# Nanobody design against the PTS system N-acetylmuramic acid-specific EIIBC component

The target is the PTS system N-acetylmuramic acid-specific EIIBC component from Enterobacteriaceae.

Target sequence: MDKTAALASDILRGIGGEQNILRLENCMTRVRVEVQDDSQLDIPRLKALPGVSGYVKQGEQHQLIVGPGKAAQVVDAMRVQIAAGGVKPDDAMARTKIRGESEV

Starting nanobody, numbered sequentially along the chain rather than by an antibody scheme: QVQLQESGGGLVQAGGSLRLSCAKSGRTSHIFGSGWFRQAPGKEREFVAAIWKIGSSTNYADSVKGRFTILRDKGMNTAYLQMNSLEPEDTAVYYCAALTRITRSVDDFDFWGQGTQVTVSS

Predicted starting complex, target first:
């Protein structure tokens, strides 16, 4: 697993898994996330991740500083992992909601 | 780039049903939500229904709850709007929308179809 994919996976765990995400985006230097439940964020763990140089909360938005040109790569890796779906170790109920999305 | 094509619109009598379809093509692996909006003559476009990949959830406008159902085909990149108990007030151009942002917000849809007319006669 490359370093960007590993960081993306670690950030997903540290923010409470994909089920906790309301919005995920980036600017040049920061991964920006809004969440349903702030108490699921493990901020000390996130700040300790290799590649994360800081944390800021601005309004409802949690921001992880990852440096120039890196934020988009990390969010893209997170996008791929969210799109792959499935139960996260920290969010065992996420899979039971997939059946509510569709069926014809 | 995501391209959207609506179908299934038409004329129906009040109390009737229609199913709209939205075929999506292009970079469909980047789609995190599908939605339907509508615009009646002289009115602003309004939200109808959405289905989100994140959280596996749906949202409906109050005016259509219990009458309309949004669905999508797993793995076929098609979304549907089943419209039951149609009323003349449902007359509008219906637009399919796609969300490529990683959100669950009706305000964030970023790709749109050209619309399909639904006309409900009394």
């Amino acid at each position: 697993m490359d370093k960007t994919a590993a960081l993306a996976s670690d950030i997903l765990r540290g923010i409470g898994g994909e089920q906790n995400i309301l919005r995920l985006e980036n600017c040049m230097t920061r991964v920006r996330v809004e969440v349903q439940d702030d108490s699921q964020l493990d901020i000390p763990r996130l700040k300790a991740l290799p590649g994360v140089s800081g944390y800021v909360k601005q309004g409802e938005q949690h921001q992880l500083i990852v440096g120039p040109g890196k934020a988009a790569q990390v969010v893209d890796a997170m996008r791929v992992q969210i799109a792959a779906g499935g139960v996260k170790p920290d969010d065992a109920m996420a899979r039971t909601k997939i059946r509510g999305e569709s069926e014809v | 780039q995501v391209q959207l094509q609506e179908s299934g619109g038409g004329l129906v009598q009040a109390g009737g049903s229609l199913r709209l379809s939205c075929a999506k093509s292009g970079r469909t692996s980047h789609i995190f939500g599908s939605g339907w909006f509508r615009q009646a003559p002289g009115k602003e476009r309004e939200f109808v229904a959405a289905i989100w990949k994140i959280g596996s959830s749906t949202n409906y406008a109050d005016s259509v709850k219990g009458r309309f159902t949004i669905l999508r085909d797993k793995g076929m990149n098609t979304a549907y709007l089943q419209m039951n108990s149609l009323e003349p007030e449902d007359t509008a151009v219906y637009y399919c929308a796609a969300l490529t942002r990683i959100t669950r917000s009706v305000d964030d849809f970023d790709f749109w179809g050209q619309g399909t007319q639904v006309t409900v006669s009394s």

All structures and binding outcomes described here are computed predictions, and none has been measured.

## Position 32 in CDR1

Trial 1 introduces F32V in the binder's CDR1 and R104Q in its CDR3, and predicted binding is reduced relative to the starting design, the initial incumbent. The mutations remove an aromatic ring and a positive charge. Neither design is placed reliably on the target, so contacts cannot explain the difference.

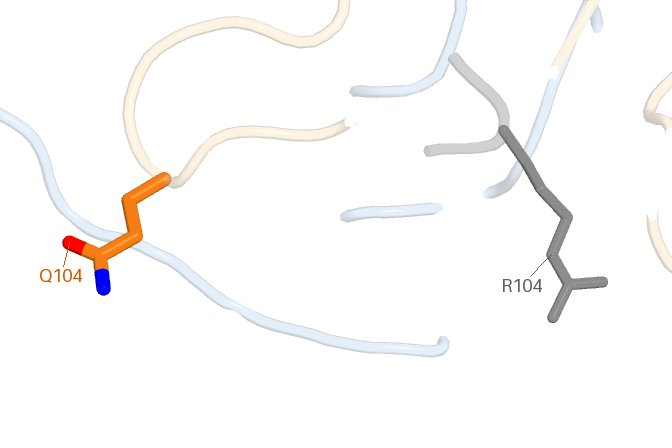
R104Q with the old binder laid onto the new pose, the old side chain gray and the new one orange; target residues, blue in close-ups, are too distant to be drawn here. Dashes in these pictures mark polar contacts in a single prediction; the text follows the consensus of the predictions, so the two can differ.

Trial 2 pairs F32T with I51A in CDR2 and is disfavored by the calculation. Two large hydrophobic side chains become smaller, one of them also polar, and the binding mode remains uncertain.

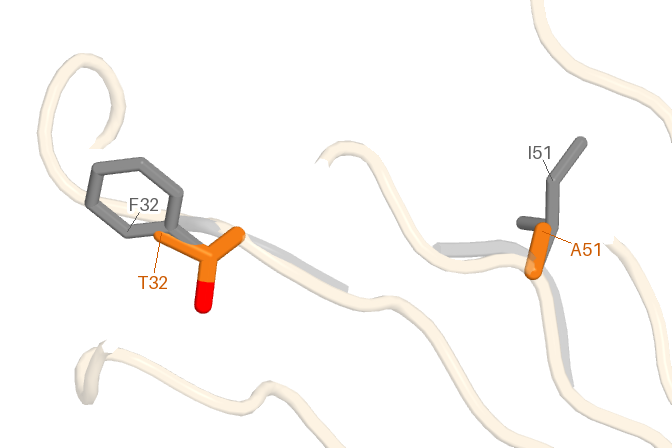
F32T and I51A, with the old binder overlaid on the new pose and no target residue near enough to draw.

Trial 3 combines F32I with S56I in CDR2 and is inferior by the score. Keeping position 32 hydrophobic while adding nonpolar surface at position 56 yields no dependable interface.

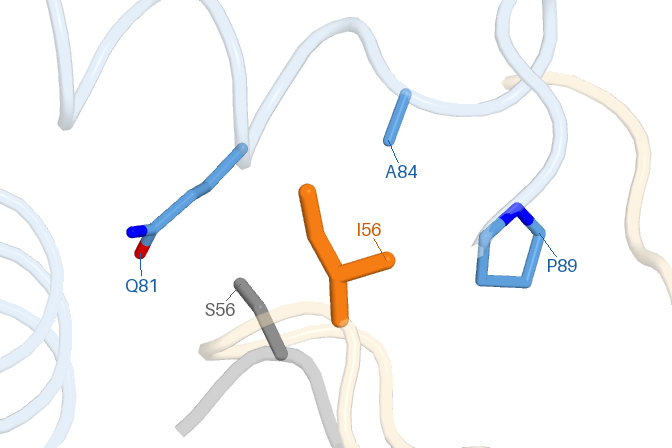
S56I near target Gln81, Ala84 and Pro89, with the old binder overlaid on the new pose.

## Across the three CDR loops

Trial 4 makes S105T and D108E in CDR3, a pair computed to be unfavorable. Each mutation keeps the functional group and adds one carbon. With the placement unresolved, the cause is unknown.

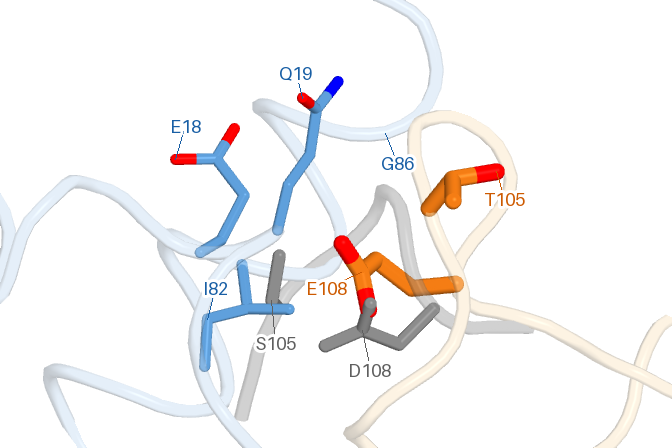
D108E and S105T with target Glu18, Gln19, Ile82 and Gly86, the old binder superposed on the new pose.

Trial 5 tests H30S in CDR1 with S56A in CDR2, and the variant is expected to be a weaker binder. It gives up an imidazole ring at one site and a hydroxyl at the other, with no trustworthy contacts to interpret.

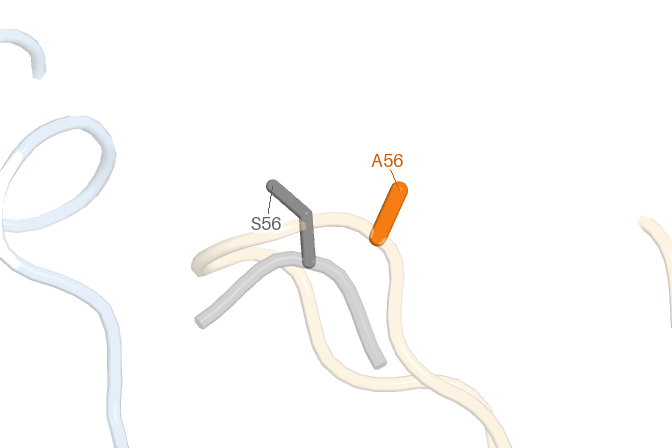
S56A, with the old binder superposed on the new pose and no target residue within drawing range.

Trial 6 changes CDR2 through I51V and G55L, and predicted binding is reduced. Replacing glycine restricts a loop's backbone, but the uncertain complex does not show whether that matters here.

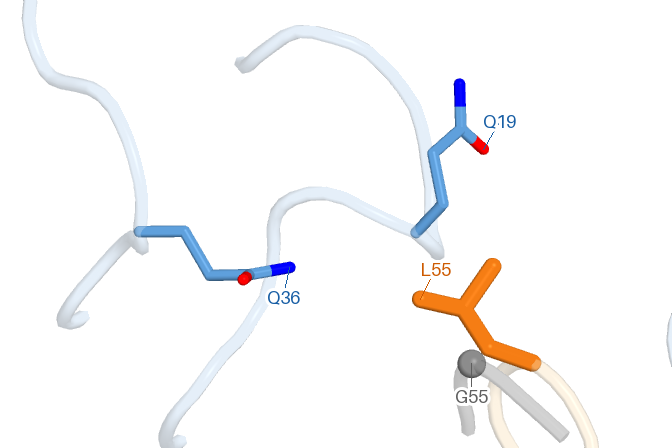
G55L near target Gln19 and Gln36, with the old binder laid onto the new pose.

Trial 7, F32W with R104L, is disfavored by the calculation. CDR1 gains a larger ring and CDR3 trades a charge for a hydrophobic group, without the binder settling at a definite site.

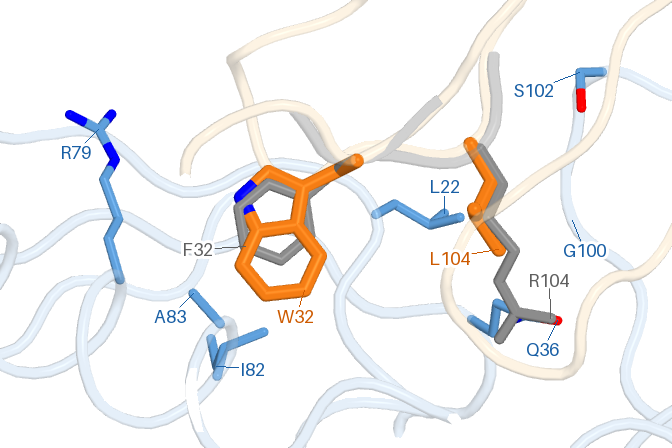
R104L and F32W with target residues including Leu22, Gln36, Arg79 and Ile82, the old binder overlaid on the new pose.

Trial 8 places G55P and S56A side by side in CDR2 and is inferior by the score. Proline generally stiffens a loop and alanine removes a hydrogen-bonding group, but the model is too uncertain to implicate either.

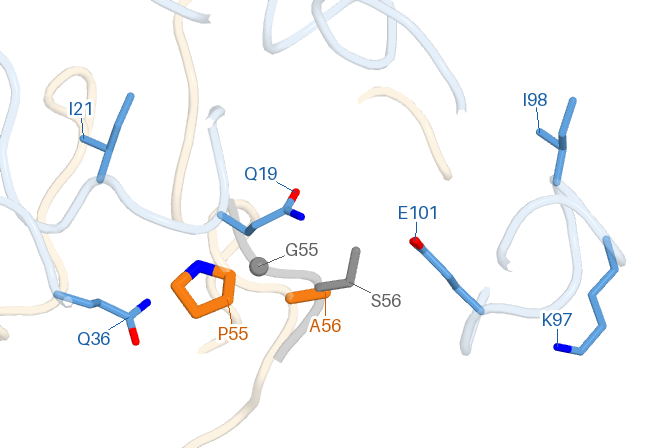
S56A and G55P with target Gln19, Ile21, Gln36, Lys97, Ile98 and Glu101.

## The CDR2 and CDR3 loops

Trial 9 joins I54D in CDR2 with I102Y in CDR3, and the result is computed to be unfavorable. Two aliphatic residues give way to an acid and a polar aromatic, again without a reliable placement.

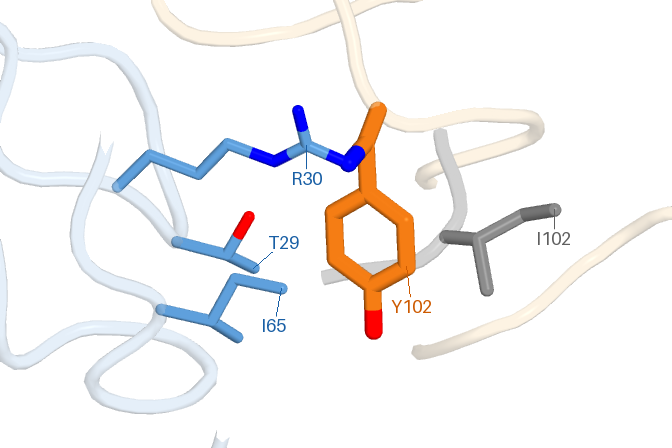
I102Y near target Thr29, Arg30 and Ile65, with the old binder superposed on the new pose.

Trial 10 applies T100A and I102F to CDR3, giving what is expected to be a weaker binder. The loop becomes less polar and more aromatic, but no credible interface emerges to explain the result.

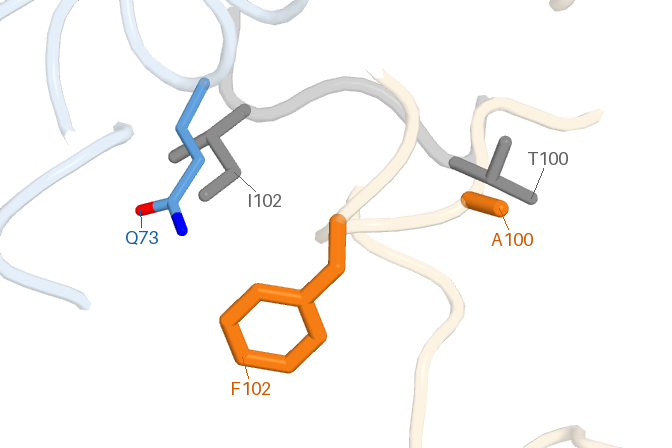
I102F and T100A with target Gln73, the old binder laid onto the new pose.

Trial 11 tests S56M with R104Y, and predicted binding is reduced. A flexible nonpolar chain in CDR2 and an aromatic in place of the CDR3 arginine leave the docking unresolved. The starting design is still the incumbent, with no mutation carried forward.

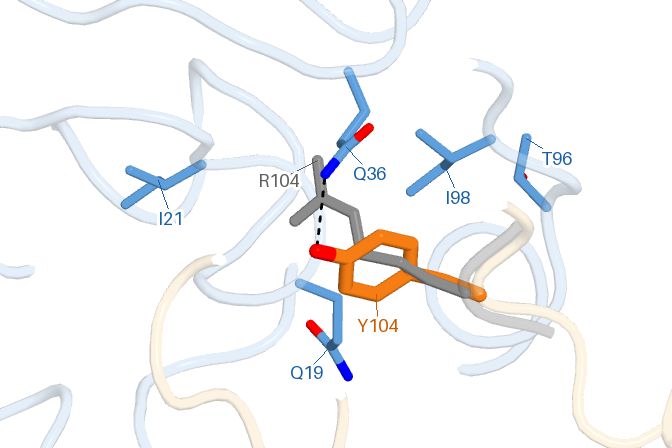
R104Y near target Gln19, Ile21, Gln36, Thr96 and Ile98, with the old binder overlaid on the new pose.

Trial 12 makes K53L and I54L in CDR2 and is far superior by the score. The binder now adopts a well-defined position. Its Leu53 lies against target Ala83 and Gly86, at the end of a helix, while its Leu54 rests on target Ile21 and Ile82.

These target residues offer a largely nonpolar surface. A plausible reading is that leucine covers it without the cost of burying lysine's charge, and that the altered branching at position 54 fits the two isoleucines better. The mutations arrive together, so neither earns the credit alone. Both are carried forward in the new incumbent.

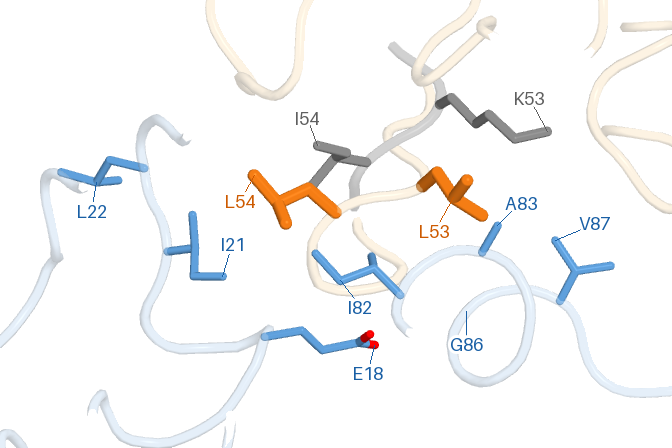
K53L and I54L with target Glu18, Ile21, Leu22, Ile82, Ala83, Gly86 and Val87.

Trial 13 combines I51F in CDR2 with S105R in CDR3, and predicted binding is improved. Binder Ser105 has no consistent target contact, whereas the longer Arg105 forms a salt bridge with target Glu34. It also sits near target Arg23, a like charge that is apparently tolerated. Position 51 makes no lasting contact as either isoleucine or phenylalanine, so any effect there is probably indirect.

The binder shifts, gaining hydrogen bonds from its His30 and Thr100 backbones to target Arg79, and from its Thr103 to the backbone of target Leu22. The hydrogen bond between binder Arg72 and the backbone of target Gly86 is lost. The salt bridge and the new seating may both contribute. This variant becomes the incumbent.

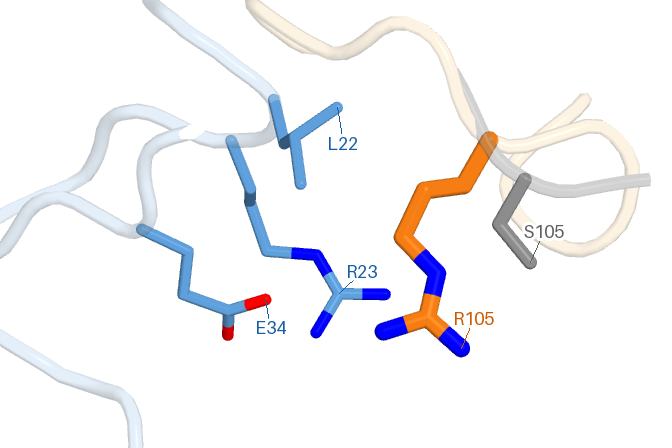
S105R with target Leu22, Arg23 and Glu34.

Trial 14 introduces G55I in CDR2 and T103S in CDR3 and is favored by the calculation. Binder Gly55 only grazes target Glu18 and Gln19, while Ile55 supplies a side chain that nestles against Gln19. Binder Ser103 does what threonine does there, hydrogen bonding to the backbone of target Leu22 and leaning on Arg23, which suggests the methyl group is dispensable.

As the pose adjusts, binder Arg104 gains a hydrogen bond to target Gln36, giving up one to the Glu18 backbone along with its packing against Gln19. Added surface at position 55 may help, but it is not tested alone. Leucine there belongs to a disfavored pair in trial 6, so any benefit could depend on side-chain shape or on the surrounding mutations. Both G55I and T103S join the incumbent.

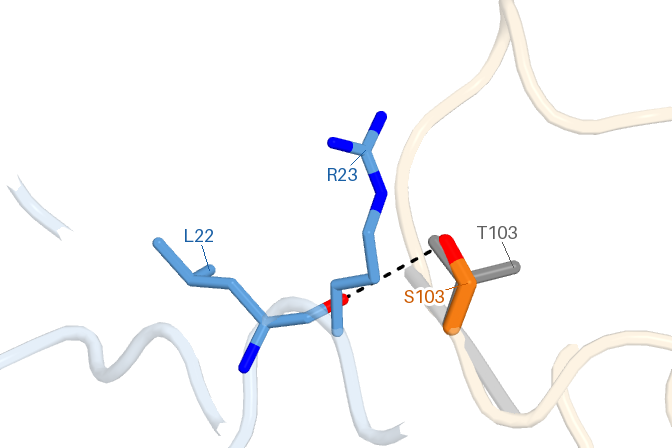
T103S with target Leu22 and Arg23.

## Positions 102 and 105 in CDR3

Trial 15 pairs H30D in CDR1 with I102Y and is computed to be unfavorable. The hydrogen bond from the binder's His30 backbone to target Arg79 disappears, and Asp30 finds no stable partner despite carrying the opposite charge to that arginine. Binder Tyr102 retains isoleucine's main-chain hydrogen bond with target Leu24 and its contact with Leu24 and Arg79, and additionally reaches Ile82.

The binder moves, bringing its Arg101 against target Arg23. However, binder Phe32 leaves target Ile82, binder Ile55 leaves target Gln19, and the binder's Thr100 backbone releases Arg79. The bulkier tyrosine may displace Phe32, although Asp30 could also drive the movement. The incumbent is retained.

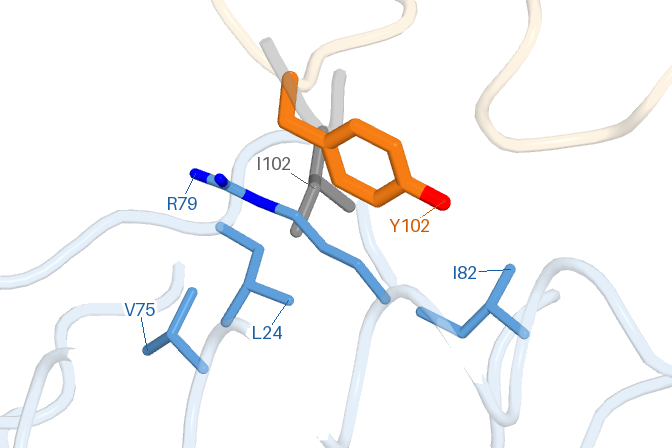
I102Y with target Leu24, Val75, Arg79 and Ile82.

Trial 16 tests the reversion F51I together with R105D, and predicted binding is greatly reduced. The incumbent's Arg105 pairs with target Glu34, whereas the variant can no longer be positioned with any certainty. Aspartate might seem suited to nearby target Arg23, but it is short and would be expected to repel Glu34.

Because the trial 12 design docks with Ile51 and a neutral Ser105, charge reversal is the likelier cause. An indirect contribution from losing Phe51, which has no persistent target contact, remains possible. Neither mutation is kept.

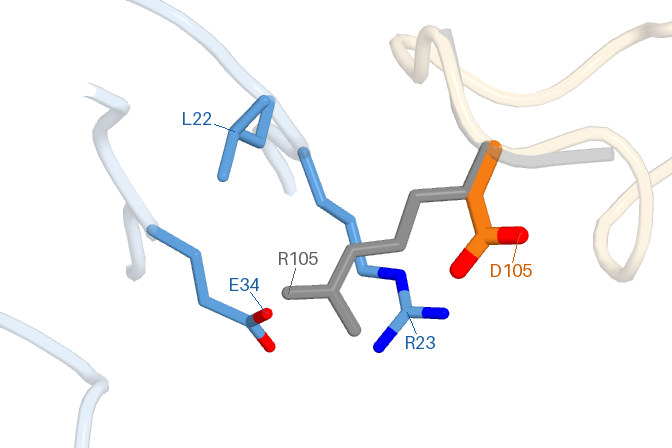
R105D with target Leu22, Arg23 and Glu34, the variant laid onto the earlier design's pose.

Trial 17 combines F32W in CDR1 with I102M, and the variant is expected to be a much weaker binder. Binder Phe32 touches both target Arg79 and Ile82, but Trp32 touches only Arg79. Binder Met102 preserves the main-chain hydrogen bond with target Leu24 and the packing against Leu24 and Arg79.

In the shifted complex, binder Arg105 gains a salt bridge with target Glu60, while the binder's Thr100 backbone loses its hydrogen bond to Arg79. Both this bond and the contact between position 32 and Ile82 also vanish in trial 15, suggesting that they matter. The contacts do not fully explain the size of the decline or assign it to one mutation. The incumbent stands.

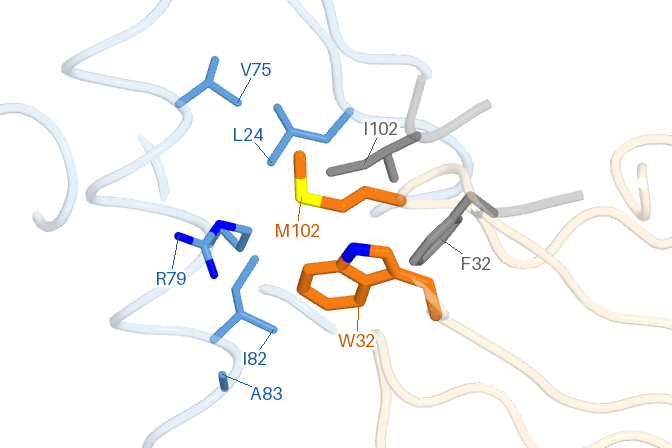
I102M and F32W with target Leu24, Val75, Arg79, Ile82 and Ala83.

## The whole interface

The best design is the incumbent from trial 14, carrying I51F, K53L, I54L, G55I, T103S and S105R. It is far superior to the starting design by the score, and its interface is predicted with confidence.

Final sequence: QVQLQESGGGLVQAGGSLRLSCAKSGRTSHIFGSGWFRQAPGKEREFVAAFWLLISSTNYADSVKGRFTILRDKGMNTAYLQMNSLEPEDTAVYYCAALTRISRRVDDFDFWGQGTQVTVSS

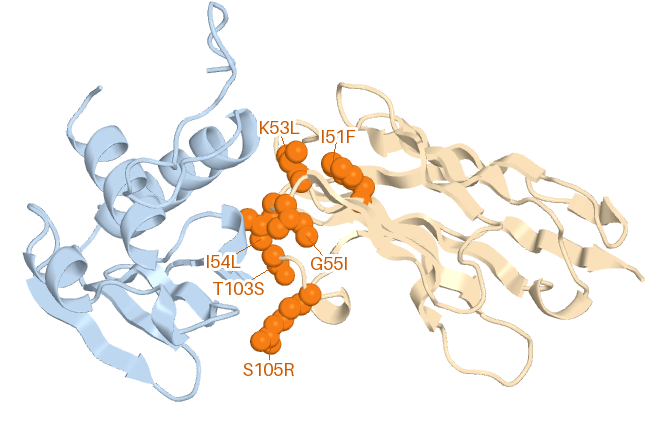
The whole final complex, with the target pale blue, the binder pale orange and side chains that differ from the start shown as orange spheres.

The predictions favor aliphatic side chains in CDR2: leucines at binder positions 53 and 54 to cover target Ile21, Ile82 and Ala83, and isoleucine at 55 against target Gln19. Around target Arg79, they favor binder Phe32, which also reaches Ile82, and binder Ile102, which also rests on Leu24. The backbones of binder positions 30 and 100 hydrogen bond to that same arginine.

Along the target strand from Leu22 to Leu24, the favored CDR3 pairs backbone to backbone through positions 102 and 104 and offers a small hydroxyl side chain at 103. Binder Arg104 also hydrogen bonds to target Gln36 and the backbones of Gln19 and Ile21. Charges are complementary, with binder Arg105 meeting target Glu34, and binder Asp107 and Asp108 meeting target Arg23.

The evidence on what to avoid comes from paired mutations. Within that limit, the predictions disfavor an acid at position 105 or 30, tryptophan at 32, and tyrosine or methionine at 102. Extra contacts do not appear to compensate for disturbing the fit around target Arg79 and Ile82.